Researcher: The target is a heme NO-binding domain-containing protein from Rhodobacterales: MKGMVFTELLGMAETAIGEESVDAILDELELTNDGAYSAVGNYPCRELMMIVGKISDRTGLPADRLQQMFGHHMLRRFSETYPQFFAGKTSLIDMLEAIESEVHVEVRKLYPDAELPCFATRRIGPSEMVMTYRSARPLEAFCHGLIEACATHFGTPAEVERRDIGNGAERAAEFRIRLSG

The starting minibinder is: GLEEEARRAREIARRLRPYRLQMFFFFVLYDDEDDDPNNPENRLWRAMFGEEAYRRYRERARR

Folding the sequences together gives this model.
């Protein structure tokens, strides 16, 4: 998992619960690098889940709510850093379809045997789609937050309903996305 | 080899240039523990975001 994900999570946590609380969390955990993440490194997703779990314990917020809020934070931060990557985007549904149809297809060429996350899409109508997220990792709520933040950034009001459909070892969620208006 | 993998990553980055938001969405949900800076995923990430991120960071630091 990209180190940028970890540095942004810890930055958000410091704002919410203060540096001392975050330092205490990092001291309680056996992390690969003692919590000194590099934005350009890669680190185990389990360490992200451990940090989210400790924040959940200290705040009383459910871990899935924290992941969803983190998805909002991540997309906002990315849009502030790279506003030009959002220019010319006119359809939330087309944008989300391209995650599977363009990005996953091309990344698979570099990693033909890898266990990549899946973002299968089905258009229900001109203003409605279903996106099915499948992964070995428990990131459904983070994915939910990213979708909602995309809708907000494009100014395309959307209702995003999540139904968790995983069967134990595989994590999966169905997102029903309906544009308002 | 490594040179061929680097060439493939650059070609894929050119193909995906219109899809940088989708690339961001994909990679923040991808769990790869391989921290080799020369693996194809890390090369693709830097080709799409790395230079632009460093340029913008340095521009902000010039205040």
């Amino acid at each position: 998992m990209k180190g940028m994900v970890f540095t942004e999570l810890l930055g958000m946590a410091e704002t919410a619960i203060g540096e001392e609380s975050v330092d205490a969390i990092l001291d309680e955990l056996e992390l690969t690098n003692d919590g000194a993440y590099s934005a350009v490194g890669n680190y185990p997703c389990r360490e992200l889940m451990m940090i989210v779990g400790k924040i959940s314990d200290r705040t009383g917020l459910p871990a899935d709510r924290l992941q969803q809020m983190f998805g909002h934070h991540m997309l906002r931060r990315f849009s502030e850093t790279y506003p030009q990557f959002f220019a010319g985007k006119t359809s939330l549904i087309d944008m989300l379809e391209a995650i599977e149809s363009e990005v996953h297809v091309e990344v698979r060429k570099l990693y033909p045997d890898a266990e990549l996350p899946c973002f299968a899409t089905r258009r229900i109508g001109p203003s409605e789609m279903v996106m099915t997220y499948r992964s070995a990792r428990p990131l459904e709520a983070f994915c939910h937050g990213l979708i909602e933040a995309c809708a907000t950034h494009f100014g395309t009001p959307a209702e995003v309903e999540r139904r968790d459909i995983g069967n134990g070892a595989e994590r999966a969620a169905e997102f029903r996305i309906r544009l308002s208006g | 080899g490594l040179e061929e993998e680097a060439r493939r990553a650059r070609e894929i980055a050119r193909r995906l240039r219109p899809y940088r938001l989708q690339m961001f969405f994909f990679f923040v949900l991808y769990d790869d523990e391989d921290d080799d800076p020369n693996n194809p995923e890390n090369r693709l990430w830097r080709a799409m975001f790395g230079e632009e991120a460093y340029r913008r960071y340095r521009e902000r630091a010039r205040r």

Modeller: All structures and binding outcomes here are computed predictions, not measurements.

Researcher: Binder Arg60, in the tail, hydrogen-bonds to the backbone of target Glu80. What does p.Arg60Leu do?

Modeller: It scores about level with the start, which remains the incumbent. Leucine meets target Thr81 and its backbone bonds to Arg77, perhaps offsetting the loss.

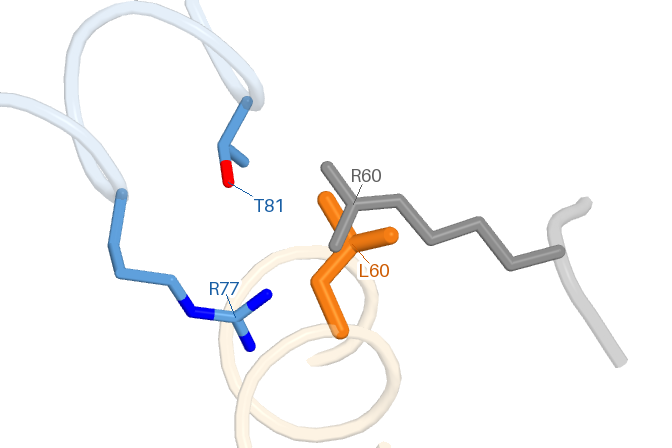
The p.Arg60Leu site near target Arg77 and Thr81, with the old binder overlaid on the new pose, old side chain gray, new orange and target residues blue. Throughout, dashed lines are the polar contacts of just the one model drawn; the text counts only contacts that most of the models share.

Researcher: In helix 2, Phe25 sits among target Leu96, Ile99, Phe119, Cys143, Leu146, Ile147 and Cys150. What about p.Phe25Ile?

Modeller: It is predicted to be tolerated, but is not kept. Isoleucine trades those neighbours for target Met95; the contacts don't explain why this costs so little.

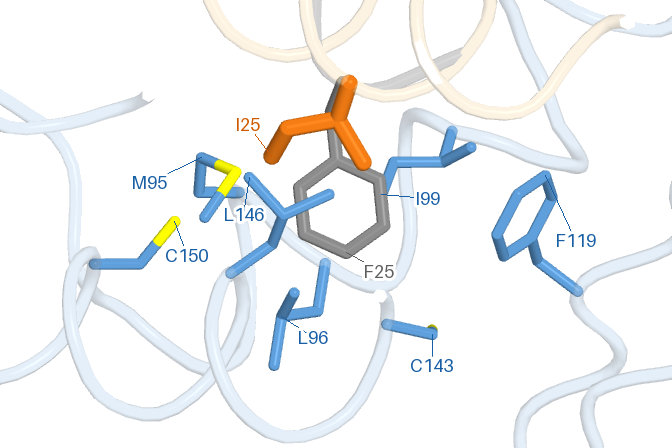
The p.Phe25Ile site among target Met95, Ile99 and Leu146.

Researcher: Gln22 bonds to target Met95's backbone and touches Ala98 and Ile99; binder Phe24 meets target Met4, Met74, Leu75 and Phe78. And p.Gln22Leu with p.Phe24Ile?

Modeller: This candidate scores far below the incumbent. No reliable pose emerges, and neither change can be blamed alone.

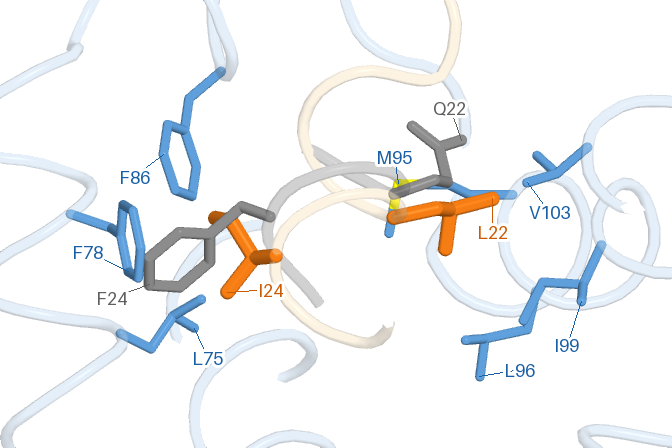
The p.Gln22Leu and p.Phe24Ile sites with target Phe78, Met95 and Ile99.

Researcher: Suppose that glutamine changes by p.Gln22Ser, alongside p.Arg56Ser in helix 4, where arginine grazes target Thr81?

Modeller: The pair is predicted to boost binding and becomes the incumbent. Ser22 keeps the backbone bond and touches target Ala98 and Ile99, while Ser56 has no stable contact. A compact polar residue may fit position 22 more easily, though either change could be responsible.

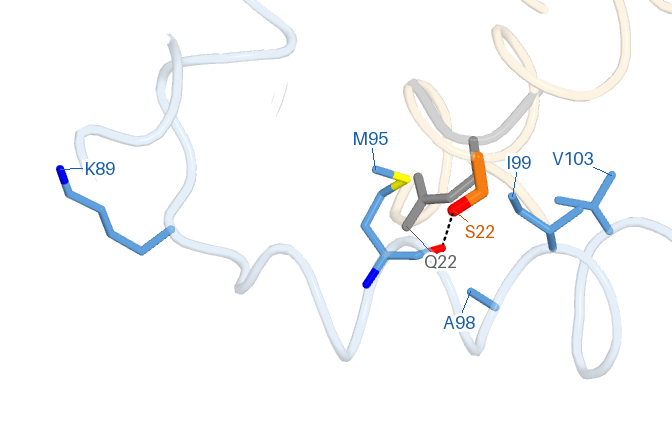
The p.Gln22Ser site beside target Met95, Ala98 and Ile99.

Researcher: What if p.Ser22Phe replaces that hydrogen-bonding serine?

Modeller: Predicted affinity decreases sharply, so serine stays. The ring reaches target Ile99, Val103 and Phe119 but cannot donate the hydrogen bond. That loss and the added bulk probably outweigh the hydrophobic contact.

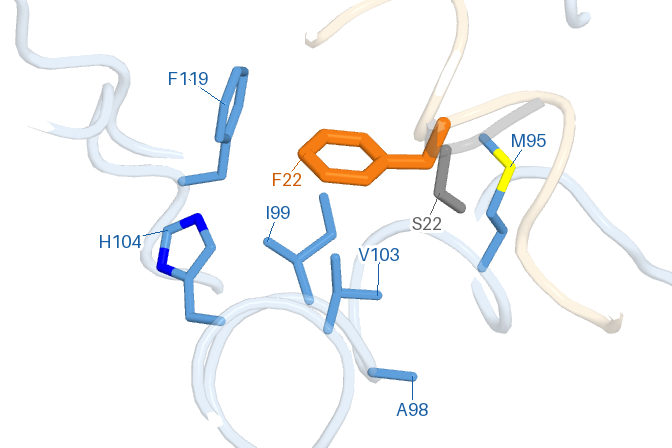
The p.Ser22Phe site with target Met95, Ile99, Val103 and Phe119.

Researcher: Also in helix 2, Met23 touches target Val103, and Val28 touches target Val5 and Phe142. How do p.Met23Leu and p.Val28Ile fare?

Modeller: Predicted binding hardly moves, and the incumbent stands. Leu23 still meets target Val103, while Ile28 meets target Val5, Met74 and Leu146. Preserving hydrophobic character seems sufficient.

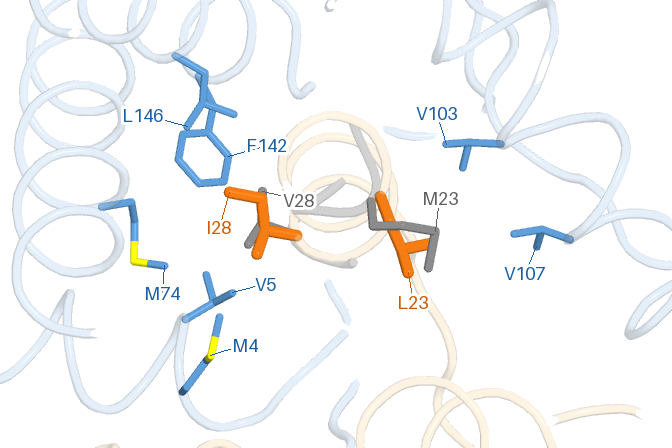
The p.Met23Leu and p.Val28Ile sites near target Val5, Val103 and Leu146.

Researcher: Phe49 in helix 3 rests against target Phe78, Tyr82 and Phe85; binder Ala61 has no regular partner. What of p.Phe49Met with p.Ala61Asn?

Modeller: They score about even and are not retained. Of those target rings, Met49 keeps only Tyr82, but binder Met48 picks up Phe85, and Asn61 meets target Ala39, possibly compensating.

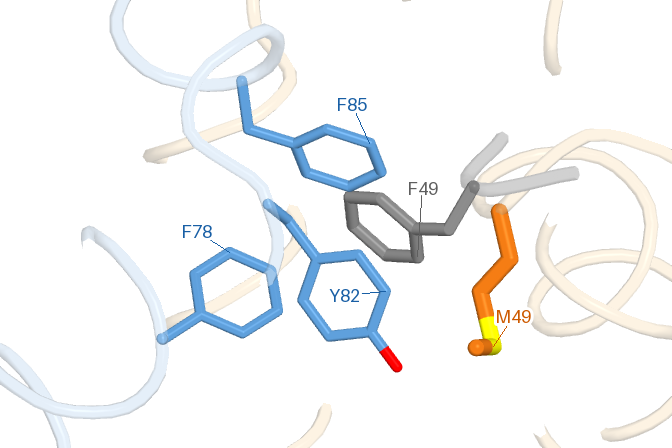
The p.Phe49Met site with target Phe78, Tyr82 and Phe85.

Researcher: Binder Phe24 currently contacts target Met74, Leu75 and Phe78. What does p.Phe24Met do?

Modeller: It comes out ahead in the prediction and is carried forward. Methionine lies against target Leu75, Phe78 and Phe85; its flexible chain may follow this hydrophobic surface better than a rigid ring.

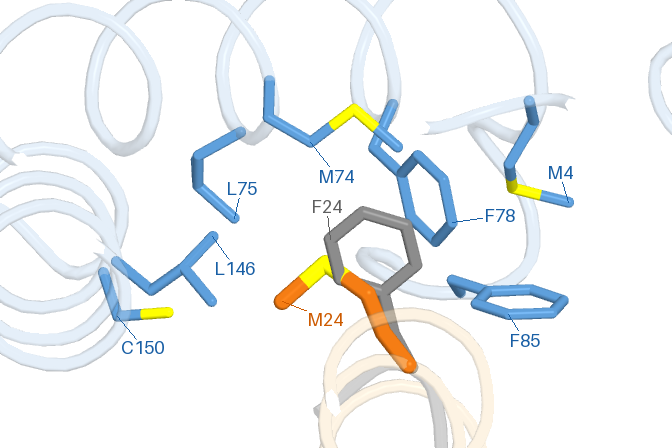
The p.Phe24Met site among target Leu75, Phe78 and Phe85.

Researcher: Arg43 in helix 3 has no lasting target contact. And p.Arg43Leu?

Modeller: Predicted affinity increases, making this the incumbent. Leucine has no lasting contact either, so the interface offers no explanation. An effect on the binder's own fold is possible.

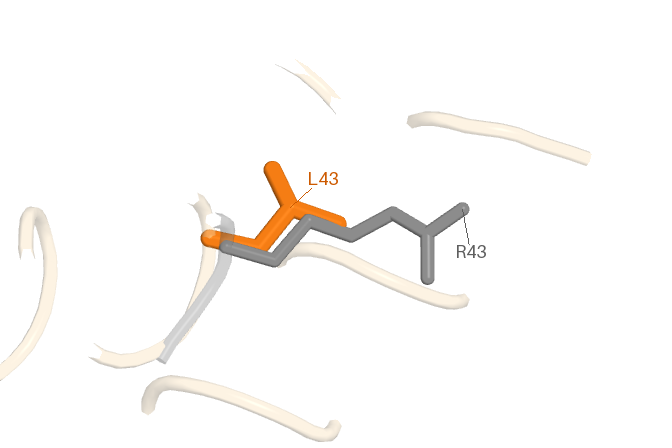
The p.Arg43Leu site, with no target residue close enough to draw.

Researcher: In helix 1, Ala9 brushes target Leu110, and Ile12 meets target Glu106 and Leu110. What about p.Ala9Glu with p.Ile12Leu?

Modeller: Together they are predicted to be severely damaging and are dropped. Glu9 has no steady partner, while Leu12 keeps both neighbours. The added charge or altered branching might shift the helix, but their effects are not separated.

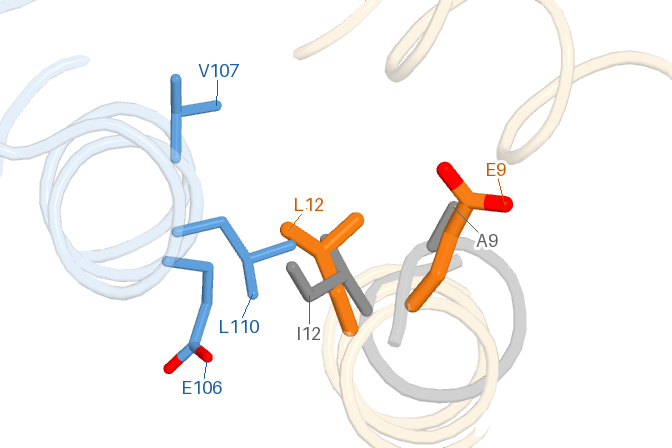
The p.Ala9Glu and p.Ile12Leu sites near target Glu106 and Leu110.

Researcher: In helix 2, Phe26 contacts target Val107 and Leu116, while Phe27 skims target Lys2. How about p.Phe26Tyr with p.Phe27Met?

Modeller: The candidate scores below the incumbent. Tyr26 meets target Val103, His104 and Val107 but leaves Leu116; binder Met27 stays peripheral. The hydroxyl may suit this largely nonpolar patch poorly, although Met27 could contribute.

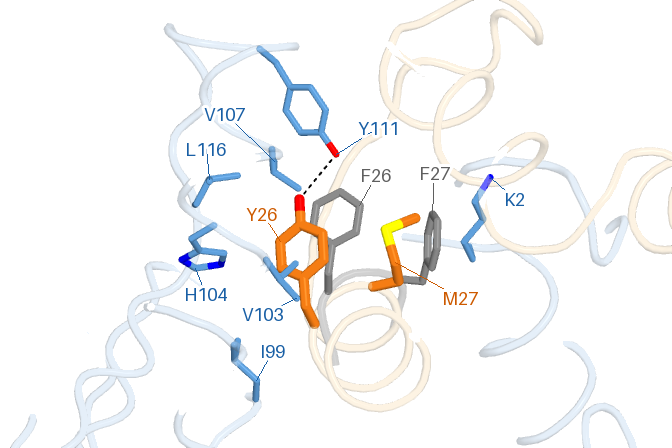
The p.Phe26Tyr and p.Phe27Met sites with target Lys2, His104, Val107 and Leu116.

Researcher: The binder's terminal Arg63 forms a salt bridge with target Asp27, bonds to Asp34's backbone and touches Leu26 and Ala36. What does p.Arg63Phe do?

Modeller: It is predicted to diminish binding, so arginine stays. Phenylalanine finds no stable contact, probably because it offers neither charge nor a side-chain hydrogen bond.

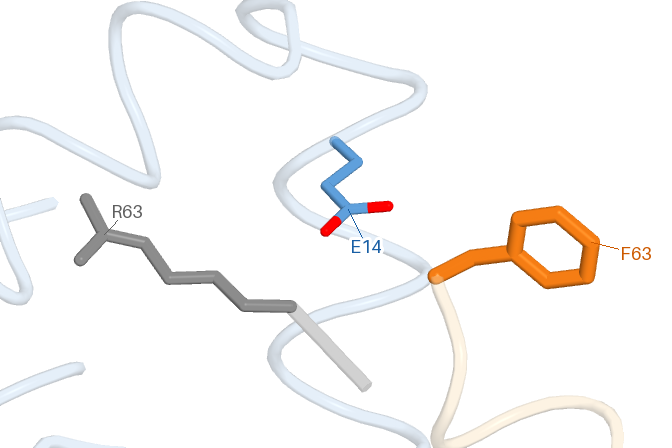
The p.Arg63Phe site near target Glu14, with the old binder overlaid on the new pose.

Researcher: Leu29 in helix 2 nestles among target Phe119, Leu139, Phe142, Cys143 and Leu146; binder Arg60 now just grazes target Tyr37 and Ser38. And p.Leu29Met with p.Arg60Ser?

Modeller: They are predicted to be tolerated, without displacing the incumbent. Met29 keeps those neighbours and adds target Tyr133, while Ser60 remains marginal. The pocket apparently accepts either aliphatic shape.

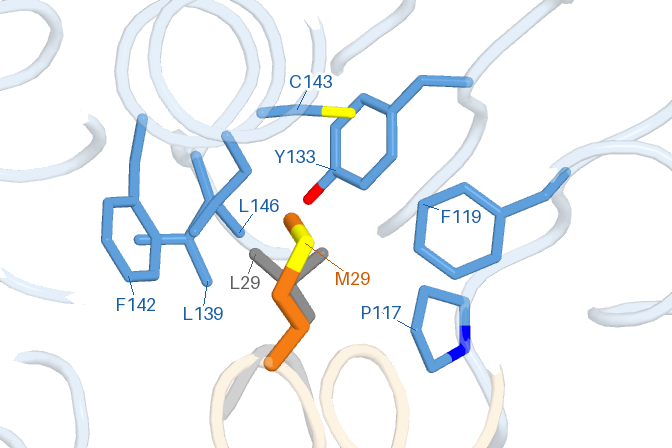
The p.Leu29Met site among target Phe119, Tyr133 and Phe142.

Researcher: Binder Asn42, in helix 3, hydrogen-bonds to target Lys2 and the target's own Asn42. What about p.Asn42Gln?

Modeller: It comes out behind in the prediction. Glutamine bonds only to target Lys2, suggesting that its extra length spoils the geometry for reaching both partners.

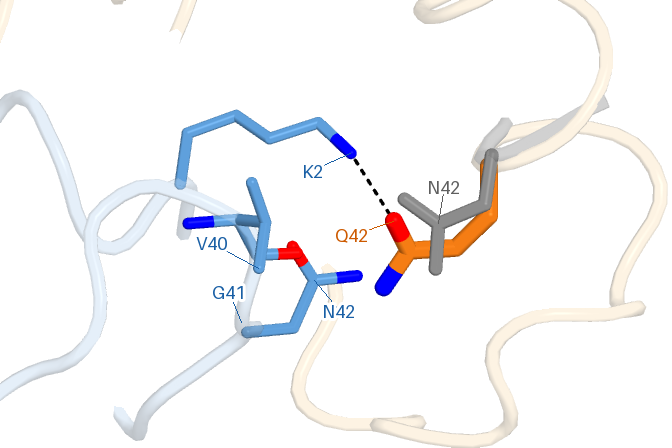
The p.Asn42Gln site beside target Lys2 and Asn42.

Researcher: Arg58 in helix 4 leans on target Val40, and binder Arg63 still pairs with target Asp27. How do p.Arg58Met and p.Arg63Leu fare?

Modeller: Predicted affinity decreases, and both arginines stay. Met58 retains target Val40, but Leu63 merely brushes target Ala36. Losing the terminal polar contacts would fit the phenylalanine result, though Met58 may also matter.

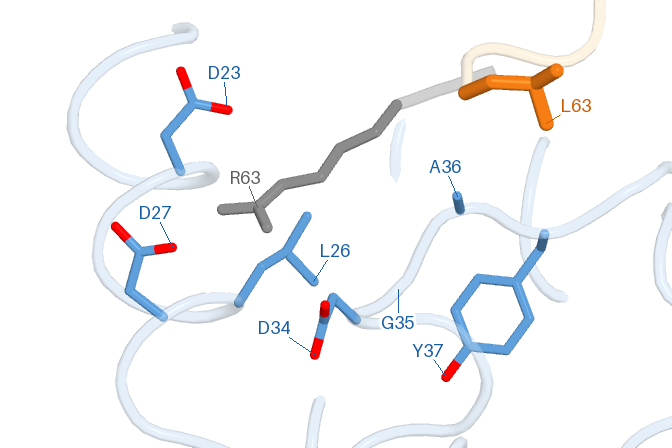
The p.Arg63Leu site near target Asp27, Asp34 and Ala36.

Researcher: Binder Phe25 now touches target Met95, Leu96, Ile99, Leu146, Ile147 and Cys150. What does p.Phe25Val do?

Modeller: It scores below the incumbent. Valine reaches only target Ile99. Since isoleucine is tolerated, albeit in an earlier background, insufficient size seems a likelier cause than loss of the ring.

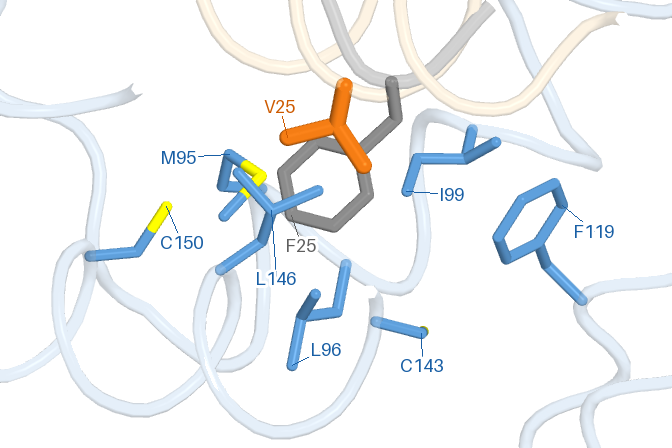
The p.Phe25Val site among target Ile99, Leu146 and Cys150.

Researcher: Asp35, in the binder's central loop, touches target Gly41 and Asn42 and bonds to the latter's backbone. And p.Asp35Pro?

Modeller: It is predicted to be damaging and is not kept. Proline holds none of those contacts, perhaps because it cannot make the same bond and constrains the loop.

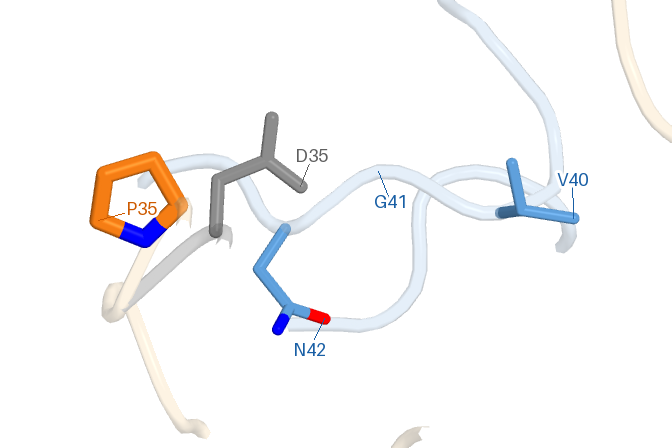
The p.Asp35Pro site near target Val40, Gly41 and Asn42.

Researcher: Which candidate ranks highest overall?

Modeller: The one carrying p.Gln22Ser, p.Phe24Met, p.Arg43Leu and p.Arg56Ser scores far above the start, with a confidently modelled interface. Its sequence is: GLEEEARRAREIARRLRPYRLSMMFFFVLYDDEDDDPNNPENLLWRAMFGEEAYRSYRERARR

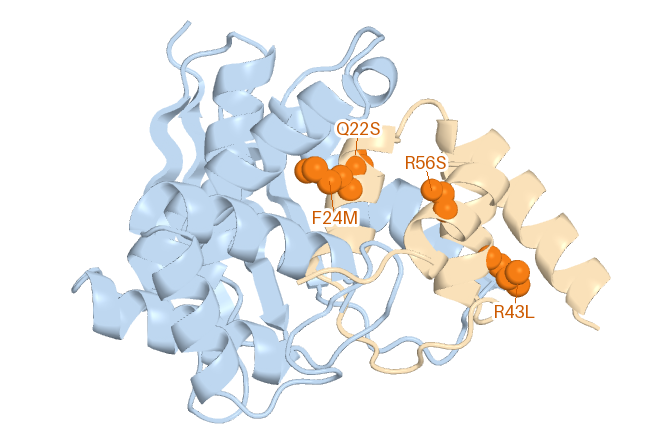
The final complex, with target pale blue, binder pale orange and side chains differing from the start as orange spheres.

Researcher: What does this target want from a binder?

Modeller: The predictions favor a hydrophobic helix 2 against the target's nonpolar surfaces: flexible methionine at 24, something larger than valine at 25, probably phenylalanine at 26, and leucine or methionine at 29. Within that stretch, they favor a polar residue at 22, such as serine, bonding to target Met95's backbone.

Around this core, they favor binder Asp35 and Asn42 for hydrogen bonds, and Arg63 for pairing with target Asp27. Binder Leu43 is predicted to be advantageous without steady contact, while positions 23, 28, 49, 60 and 61 show some latitude. The predictions argue against bulky hydrophobic residues at 22, hydrophobic replacements at 63, proline at 35, a longer amide at 42, and glutamate at 9 combined with leucine at 12.